An exposed loop offers a binder an awkward mixture: hydrophobic side chains that benefit from being covered, beside polar groups that need a partner once their water is displaced. This site on bacterial dTDP-4-dehydrorhamnose 3,5-epimerase posed that problem to a 77-residue minibinder, whose two helices lay across loops flanked by strand and helix. Every structure and binding outcome described here was computed, and none came from measurement.

Target sequence: MTSLSQPFLGAHLLKPKVFEDARGDFVKTFHSGAFAELGIPFAPAEEFFSTSRKGVLRGMHFQLPPHDHAKLVYCIRGRVLDVLVDLRKTSPTYRQVASAELSCENHHQFYIPSGVAHGFLALEDNSVMVYKTTTVYAPSHDAGIRWDSFDFNWGTTAPIISPRDTAFSPLADFVSPF

Starting binder: GKGMTKKSRKRKKALIRFYRKMLLILIKMSNVLRKIKEKLSKNKSDKAVRKFIKRMLREIERLMERIQRRLKKVLNQ

Predicted structure:
């Protein structure tokens, strides 16, 4: 497990160990010892995945304190443009945007600390994103900011978005608790 | 503090700006070192240099943690 960069303090773009042989790939997406060696405090409590058609946009999501959490996200089929917005007022990158392509070809992962909003645009049909989170879903604390309310070019003007995600407040109006 | 003066608020803003700048510089330095380490891992002859860079990254992380704690205290005043 290698940290390729910290786009924000405590956020990591990660490259897992990959073994290839005649049968295919084995990818170690999470290992507690490897994360401890990197200094990443990650204890997952919940895991889920989504499947998205090309052009689907999901985000920008986070959970509010005291149910806030870190996430480990990666793409096991297809390809996504994954986007982070730093909502931590103490951060030198407060309100800044970072992105990376996550795919089944590059195996890259984002570790996303509490207080960083997350979203993605599916670049291929049948894109499968896996999530591990450090607290379970808390619907009363599930929150977000609007996908098109910060300085970032997604490469599309007409993504497929849920009514919920369309209705989030813009970043400019968001009062951060982080 | 209750009833912060205009001078005290100005000092607080200056400290916040200073600590944020320090953290940003340290993040950028750490990312440069990670890029160098990745290039060296493709060239197996540089094991000792990679270990040295790994130690430098740990020291930068410790310094960032100290500065974060100080910044948090200032923001909570």
């Amino acid at each position: 497990m290698t940290s390729l960069s910290q786009p924000f303090l405590g956020a990591h773009l990660l490259k897992p160990k990959v073994f290839e042989d005649a049968r295919g790939d084995f990818v170690k997406t999470f290992h507690s010892g490897a994360f401890a060696e990197l200094g990443i405090p990650f204890a997952p409590a919940e895991e889920f995945f989504s499947t998205s058609r090309k052009g689907v946009l999901r985000g920008m999501h986070f959970q509010l304190p005291p149910h806030d959490h870190a996430k480990l996200v990666y793409c096991i089929r297809g390809r996504v443009l994954d986007v982070l917005v730093d909502l931590r007022k103490t951060s030198p990158t407060y309100r800044q945007v970072a992105s990376a392509e996550l795919s089944c070809e590059n195996h890259h992962q984002f570790y996303i600390p509490s207080g960083v909003a997350h979203g993605f645009l599916a670049l291929e049909d049948n894109s499968v994103m896996v999530y591990k989170t450090t607290t379970v879903y808390a619907p009363s604390h599930d929150a977000g900011i609007r996908w098109d309310s910060f300085d970032f070019n997604w490469g599309t003007t007409a993504p497929i978005i849920s009514p919920r995600d369309t209705a989030f407040s813009p970043l400019a109006d968001f009062v951060s608790p982080f | 503090g209750k009833g912060m003066t205009k001078k005290s608020r100005k000092r607080k803003k200056a400290l916040i700006r200073f600590y944020r700048k320090m953290l940003l510089i340290l993040i950028k330095m750490s990312n440069v070192l990670r890029k160098i380490k990745e290039k060296l891992s493709k060239n197996k002859s540089d094991k000792a240099v990679r270990k040295f860079i790994k130690r430098m990254l740990r020291e930068i992380e410790r310094l960032m943690e100290r500065i974060q704690r100080r910044l948090k205290k200032v923001l909570n005043q």

In the starting model, binder Leu23, Ile27, Met64 and Gln68 gathered around target Leu9. On the binder's first helix, Arg20 and Asn31 hydrogen-bonded to the backbone of target Lys89 and Gln6, respectively. On the second, Lys54 formed a salt bridge with target Glu37, while Leu71 and Leu75 rested on target Thr90.

With the first variant, R34Q/M64H, predicted binding went down. Binder Arg34 had lain against target Ser3 and Leu4, and Met64 against target Leu9, but the variant could not be placed with confidence. A polar histidine may have been a poor neighbor for leucine, although neither substitution was tested alone. The starting design remained the current lead.

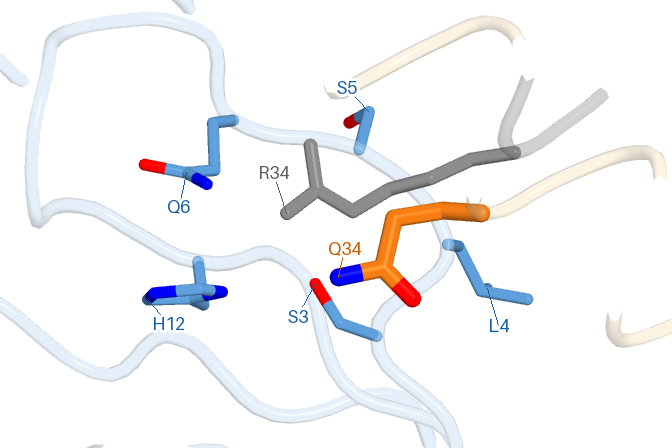
R34Q beside target Ser3 to Gln6 and His12, with the old side chain gray, the new one orange and target residues blue. Throughout, dashed lines are the polar contacts of just the one model drawn; the description keeps to bonds found in a majority of the models.

The I27L/E38H variant looked like an improvement in the predictions. Binder Ile27 had touched only target Leu9, whereas leucine, which branches farther from the backbone, also reached Gln6 and Phe8. Farther along the first helix, His38 settled against target Leu4, which glutamate had only grazed. Either could have helped, and both were carried forward.

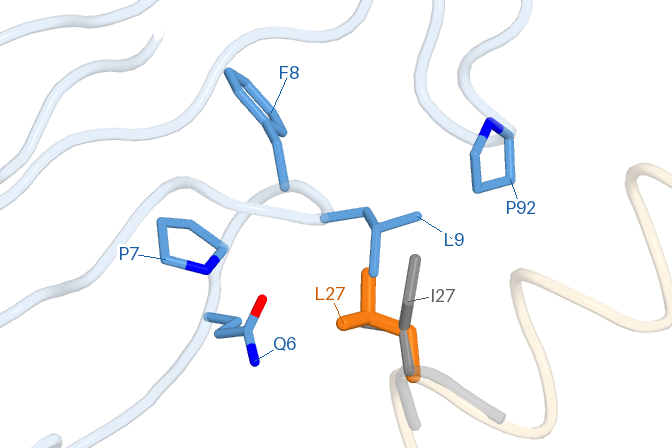
I27L beside target Gln6 to Leu9 and Pro92.

Taken alone, D46A was predicted to bind about as tightly as the current lead. Neither aspartate nor alanine at this position in the binder's loop made lasting contact with the target, and the substitution was not kept.

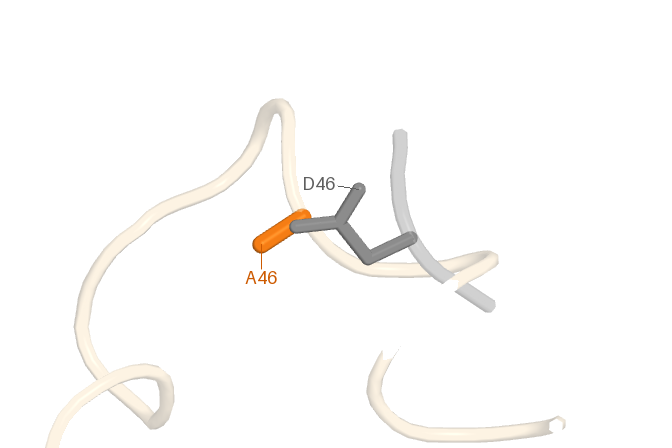
D46A, with no target residue near enough to draw.

According to the structural model, M22Q/R34Y/N43D greatly decreased binding. No reliable pose emerged, and the variant was dropped. Of these first-helix residues, only Arg34 had steadily touched the target, at Ser3 and Gln6. Replacing Met22 or Asn43 might nevertheless have disturbed the binder itself, so tyrosine could not be singled out.

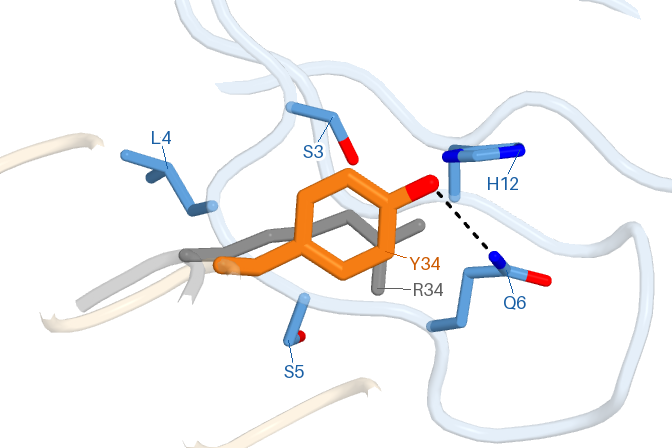
R34Y beside target Ser3 to Gln6 and His12.

The L15M/A48K/M64V variant's predicted grip was tighter than before, and it became the current lead. Binder Met15 and Lys48 made no sustained target contact, while Val64 touched target Leu9 as methionine had. Binder Leu23 gained contact with that leucine as Gln68 lost it. The compact valine may have allowed a better hydrophobic fit, though its contribution was not isolated.

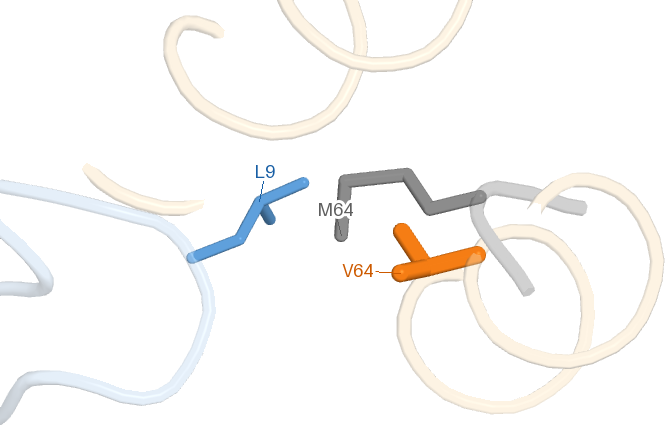
M64V beside target Leu9.

With L23K/L27W, computed binding fell steeply. Binder Leu23 had covered target Leu9 and Pro92, and Leu27 had met target Gln6, Phe8 and Leu9. A charge and a bulky indole probably fitted poorly into this largely nonpolar patch, but the variant gave no dependable pose to inspect. Both leucines stayed.

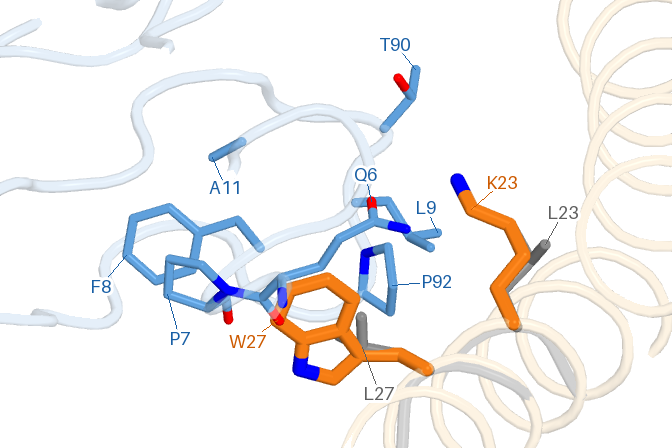
L23K/L27W laid onto the earlier design's pose, beside target Gln6 to Leu9, Ala11, Thr90 and Pro92.

E61R looked like a step forward in the model and was adopted. Glutamate at this second-helix position had found no steady target partner. Arginine hydrogen-bonded to the backbone of target Leu38 and lay against Gly39, where a target helix ended. Helix ends often expose carbonyl oxygens, which arginine can satisfy and a carboxylate cannot, a plausible reason for the gain.

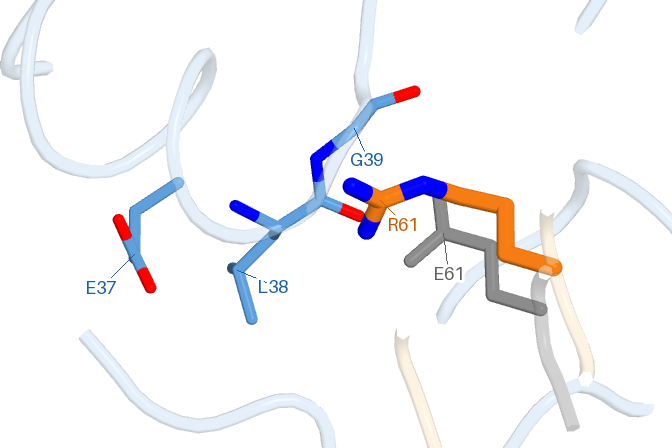
E61R beside target Glu37, Leu38 and Gly39.

The L24F/R61N variant was expected to bind less tightly than the current lead and was set aside. On the first helix, Phe24 kept leucine's contact with target Pro92 and added Thr93. The short Asn61, however, lost arginine's hold on target Leu38 and Gly39. That loss may have outweighed anything the ring offered.

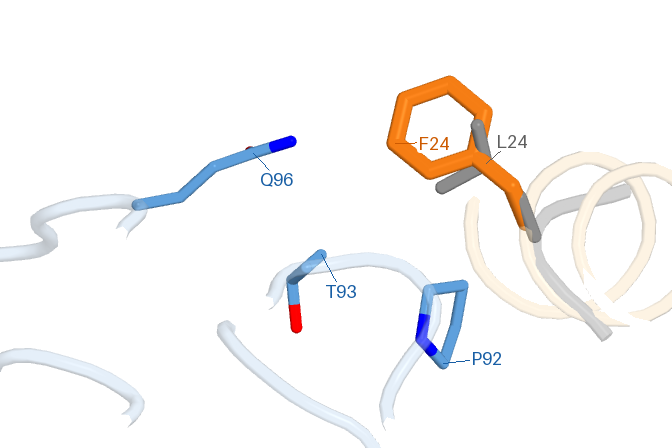
L24F beside target Pro92, Thr93 and Gln96.

In the structural model, R34K/L75F increased binding, and both substitutions were kept. Binder Lys34 gave up arginine's contacts with target Ser5 and Gln6, but stayed against Ser3 and Leu4 and added a hydrogen bond to Ser3. Near the end of the second helix, Phe75 extended leucine's contact with target Thr90 to Lys89. Its broad ring may have suited the aliphatic parts of these residues, though the credit could not be divided.

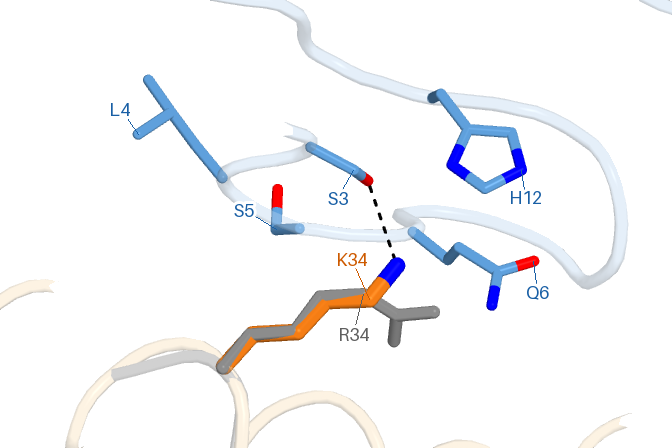
R34K beside target Ser3 to Gln6 and His12.

The K34L/L71M variant's computed grip was no tighter or looser than before, so the current lead stood. Binder Leu34 lost the hydrogen bond to target Ser3 but spanned Ser3 to Ser5, and Met71 preserved contact with target Thr90. Binder Arg20 and Asn31 stopped packing against target Pro92 and Ser5, respectively, without evident net cost.

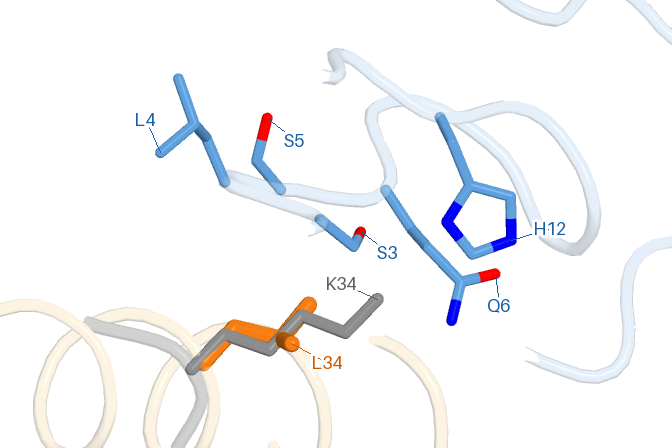
K34L beside target Ser3 to Gln6 and His12.

With K34Y/K72Q, predicted binding stayed put. Binder Tyr34 lay along target Ser3 to Gln6, hydrogen-bonding to Gln6 instead of Ser3, perhaps an even exchange. Binder Gln72 merely brushed target Thr90, and Lys54 lost its packing against target Glu37. Neither substitution was retained.

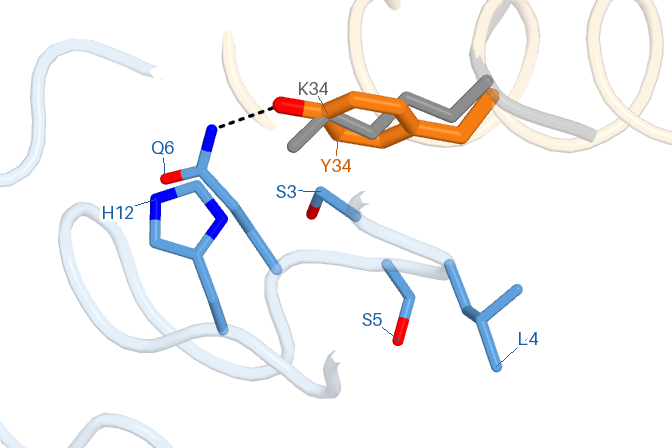
K34Y beside target Ser3 to Gln6 and His12.

K34Y/D46A/F75L looked like a step backward in the predictions and was discarded. Here binder Tyr34 touched target Ser3, Ser5 and Gln6 without a hydrogen bond, Asn31 lost target Ser5, and Leu75 reached target Thr90 but not Lys89. Since the first two substitutions had appeared in neutral variants, suspicion fell on the missing phenyl ring.

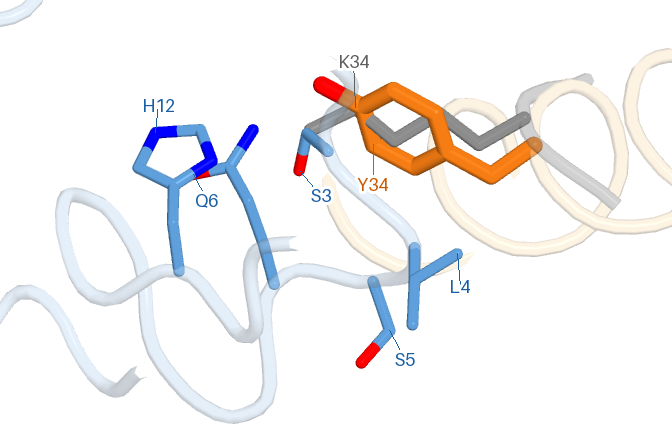
K34Y beside target Ser3 to Gln6 and His12.

The R11F/F75L variant was predicted to bind far less tightly than the current lead, which it did not replace. Binder Leu75 again missed target Lys89, while Leu24 and Leu71 lost target Pro92 and Thr90, respectively, suggesting a loosening along that loop. Binder position 11 made no stable target contact either way, leaving its part unexplained.

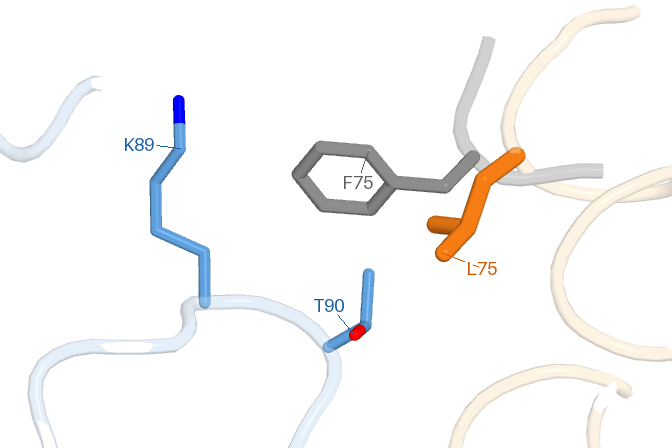
F75L beside target Lys89 and Thr90.

According to the model, N31Q/F75W sharply decreased binding, and it was rejected. The binder took a different pose, with Trp75 against target Phe8, Leu9, Pro92 and Thr93 instead of Lys89 and Thr90. Binder Gln31 lost asparagine's contacts with target Ser5 and Gln6, including the backbone hydrogen bond. Either larger side chain might have upset the original fit.

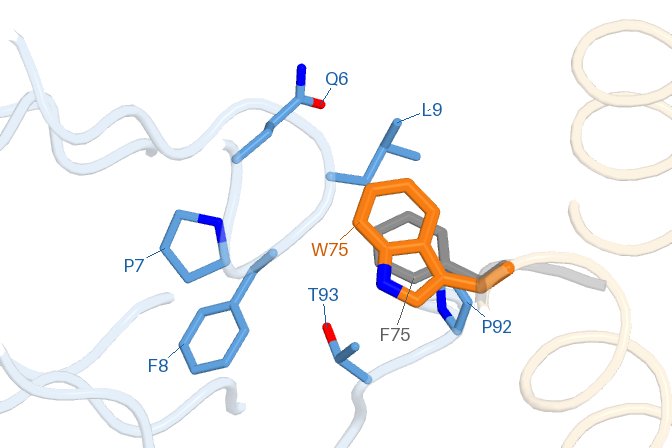
F75W, with the old binder laid onto the new pose, beside target Gln6 to Leu9, Pro92 and Thr93.

The K54Y/F75M variant's modelled grip was looser than before. Binder Tyr54 only skimmed target Glu37, forfeiting the salt bridge, and Met75 held target Thr90 without Lys89. A new hydrogen bond from binder Arg61 to the backbone of target Glu37 apparently did not compensate, and the current lead was kept.

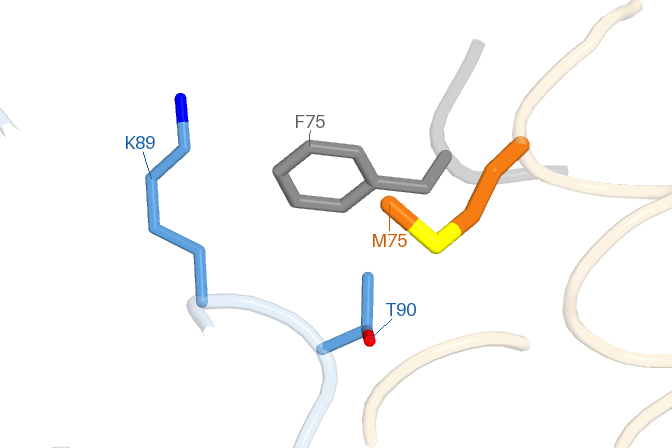
F75M beside target Lys89 and Thr90.

With L27I/R61Y, predicted binding dropped a long way, and no trustworthy pose remained. The pair removed both the leucine that spanned target Gln6, Phe8 and Leu9 and the arginine that bonded to target Leu38, probably weakening the hold of both helices together.

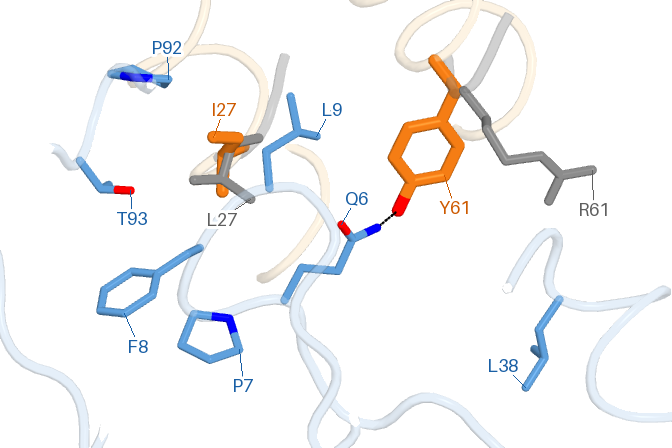
L27I/R61Y beside target Gln6 to Leu9, Leu38, Pro92 and Thr93.

The best design overall thus carried L15M/I27L/R34K/E38H/A48K/E61R/M64V/L75F. It was predicted to bind far better than the starting binder, through a confidently modelled interface.

Final binder: GKGMTKKSRKRKKAMIRFYRKMLLILLKMSNVLKKIKHKLSKNKSDKKVRKFIKRMLREIRRLVERIQRRLKKVFNQ

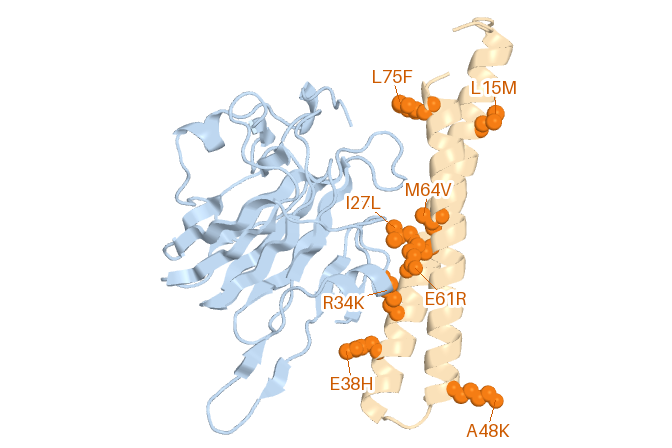
The final complex, with the target pale blue, the binder pale orange and side chains differing from the start as orange spheres.

The predictions favored an aliphatic center, with binder Leu23, Leu27 and Val64 around target Leu9, extended by Leu24 on target Pro92, Leu71 on target Thr90 and His38 on target Leu4. They favored hydrogen-bond donors that reached the target backbone, namely binder Arg20, Asn31 and Arg61, and a cation at binder position 54 facing target Glu37. Phenylalanine appeared best at binder position 75, while position 34 accommodated lysine, leucine or tyrosine in comparable designs. Although most substitutions were tested in combination, the predictions argued against charge or great bulk around target Leu9, against lengthening binder Asn31, and against giving up binder Arg61 or Phe75.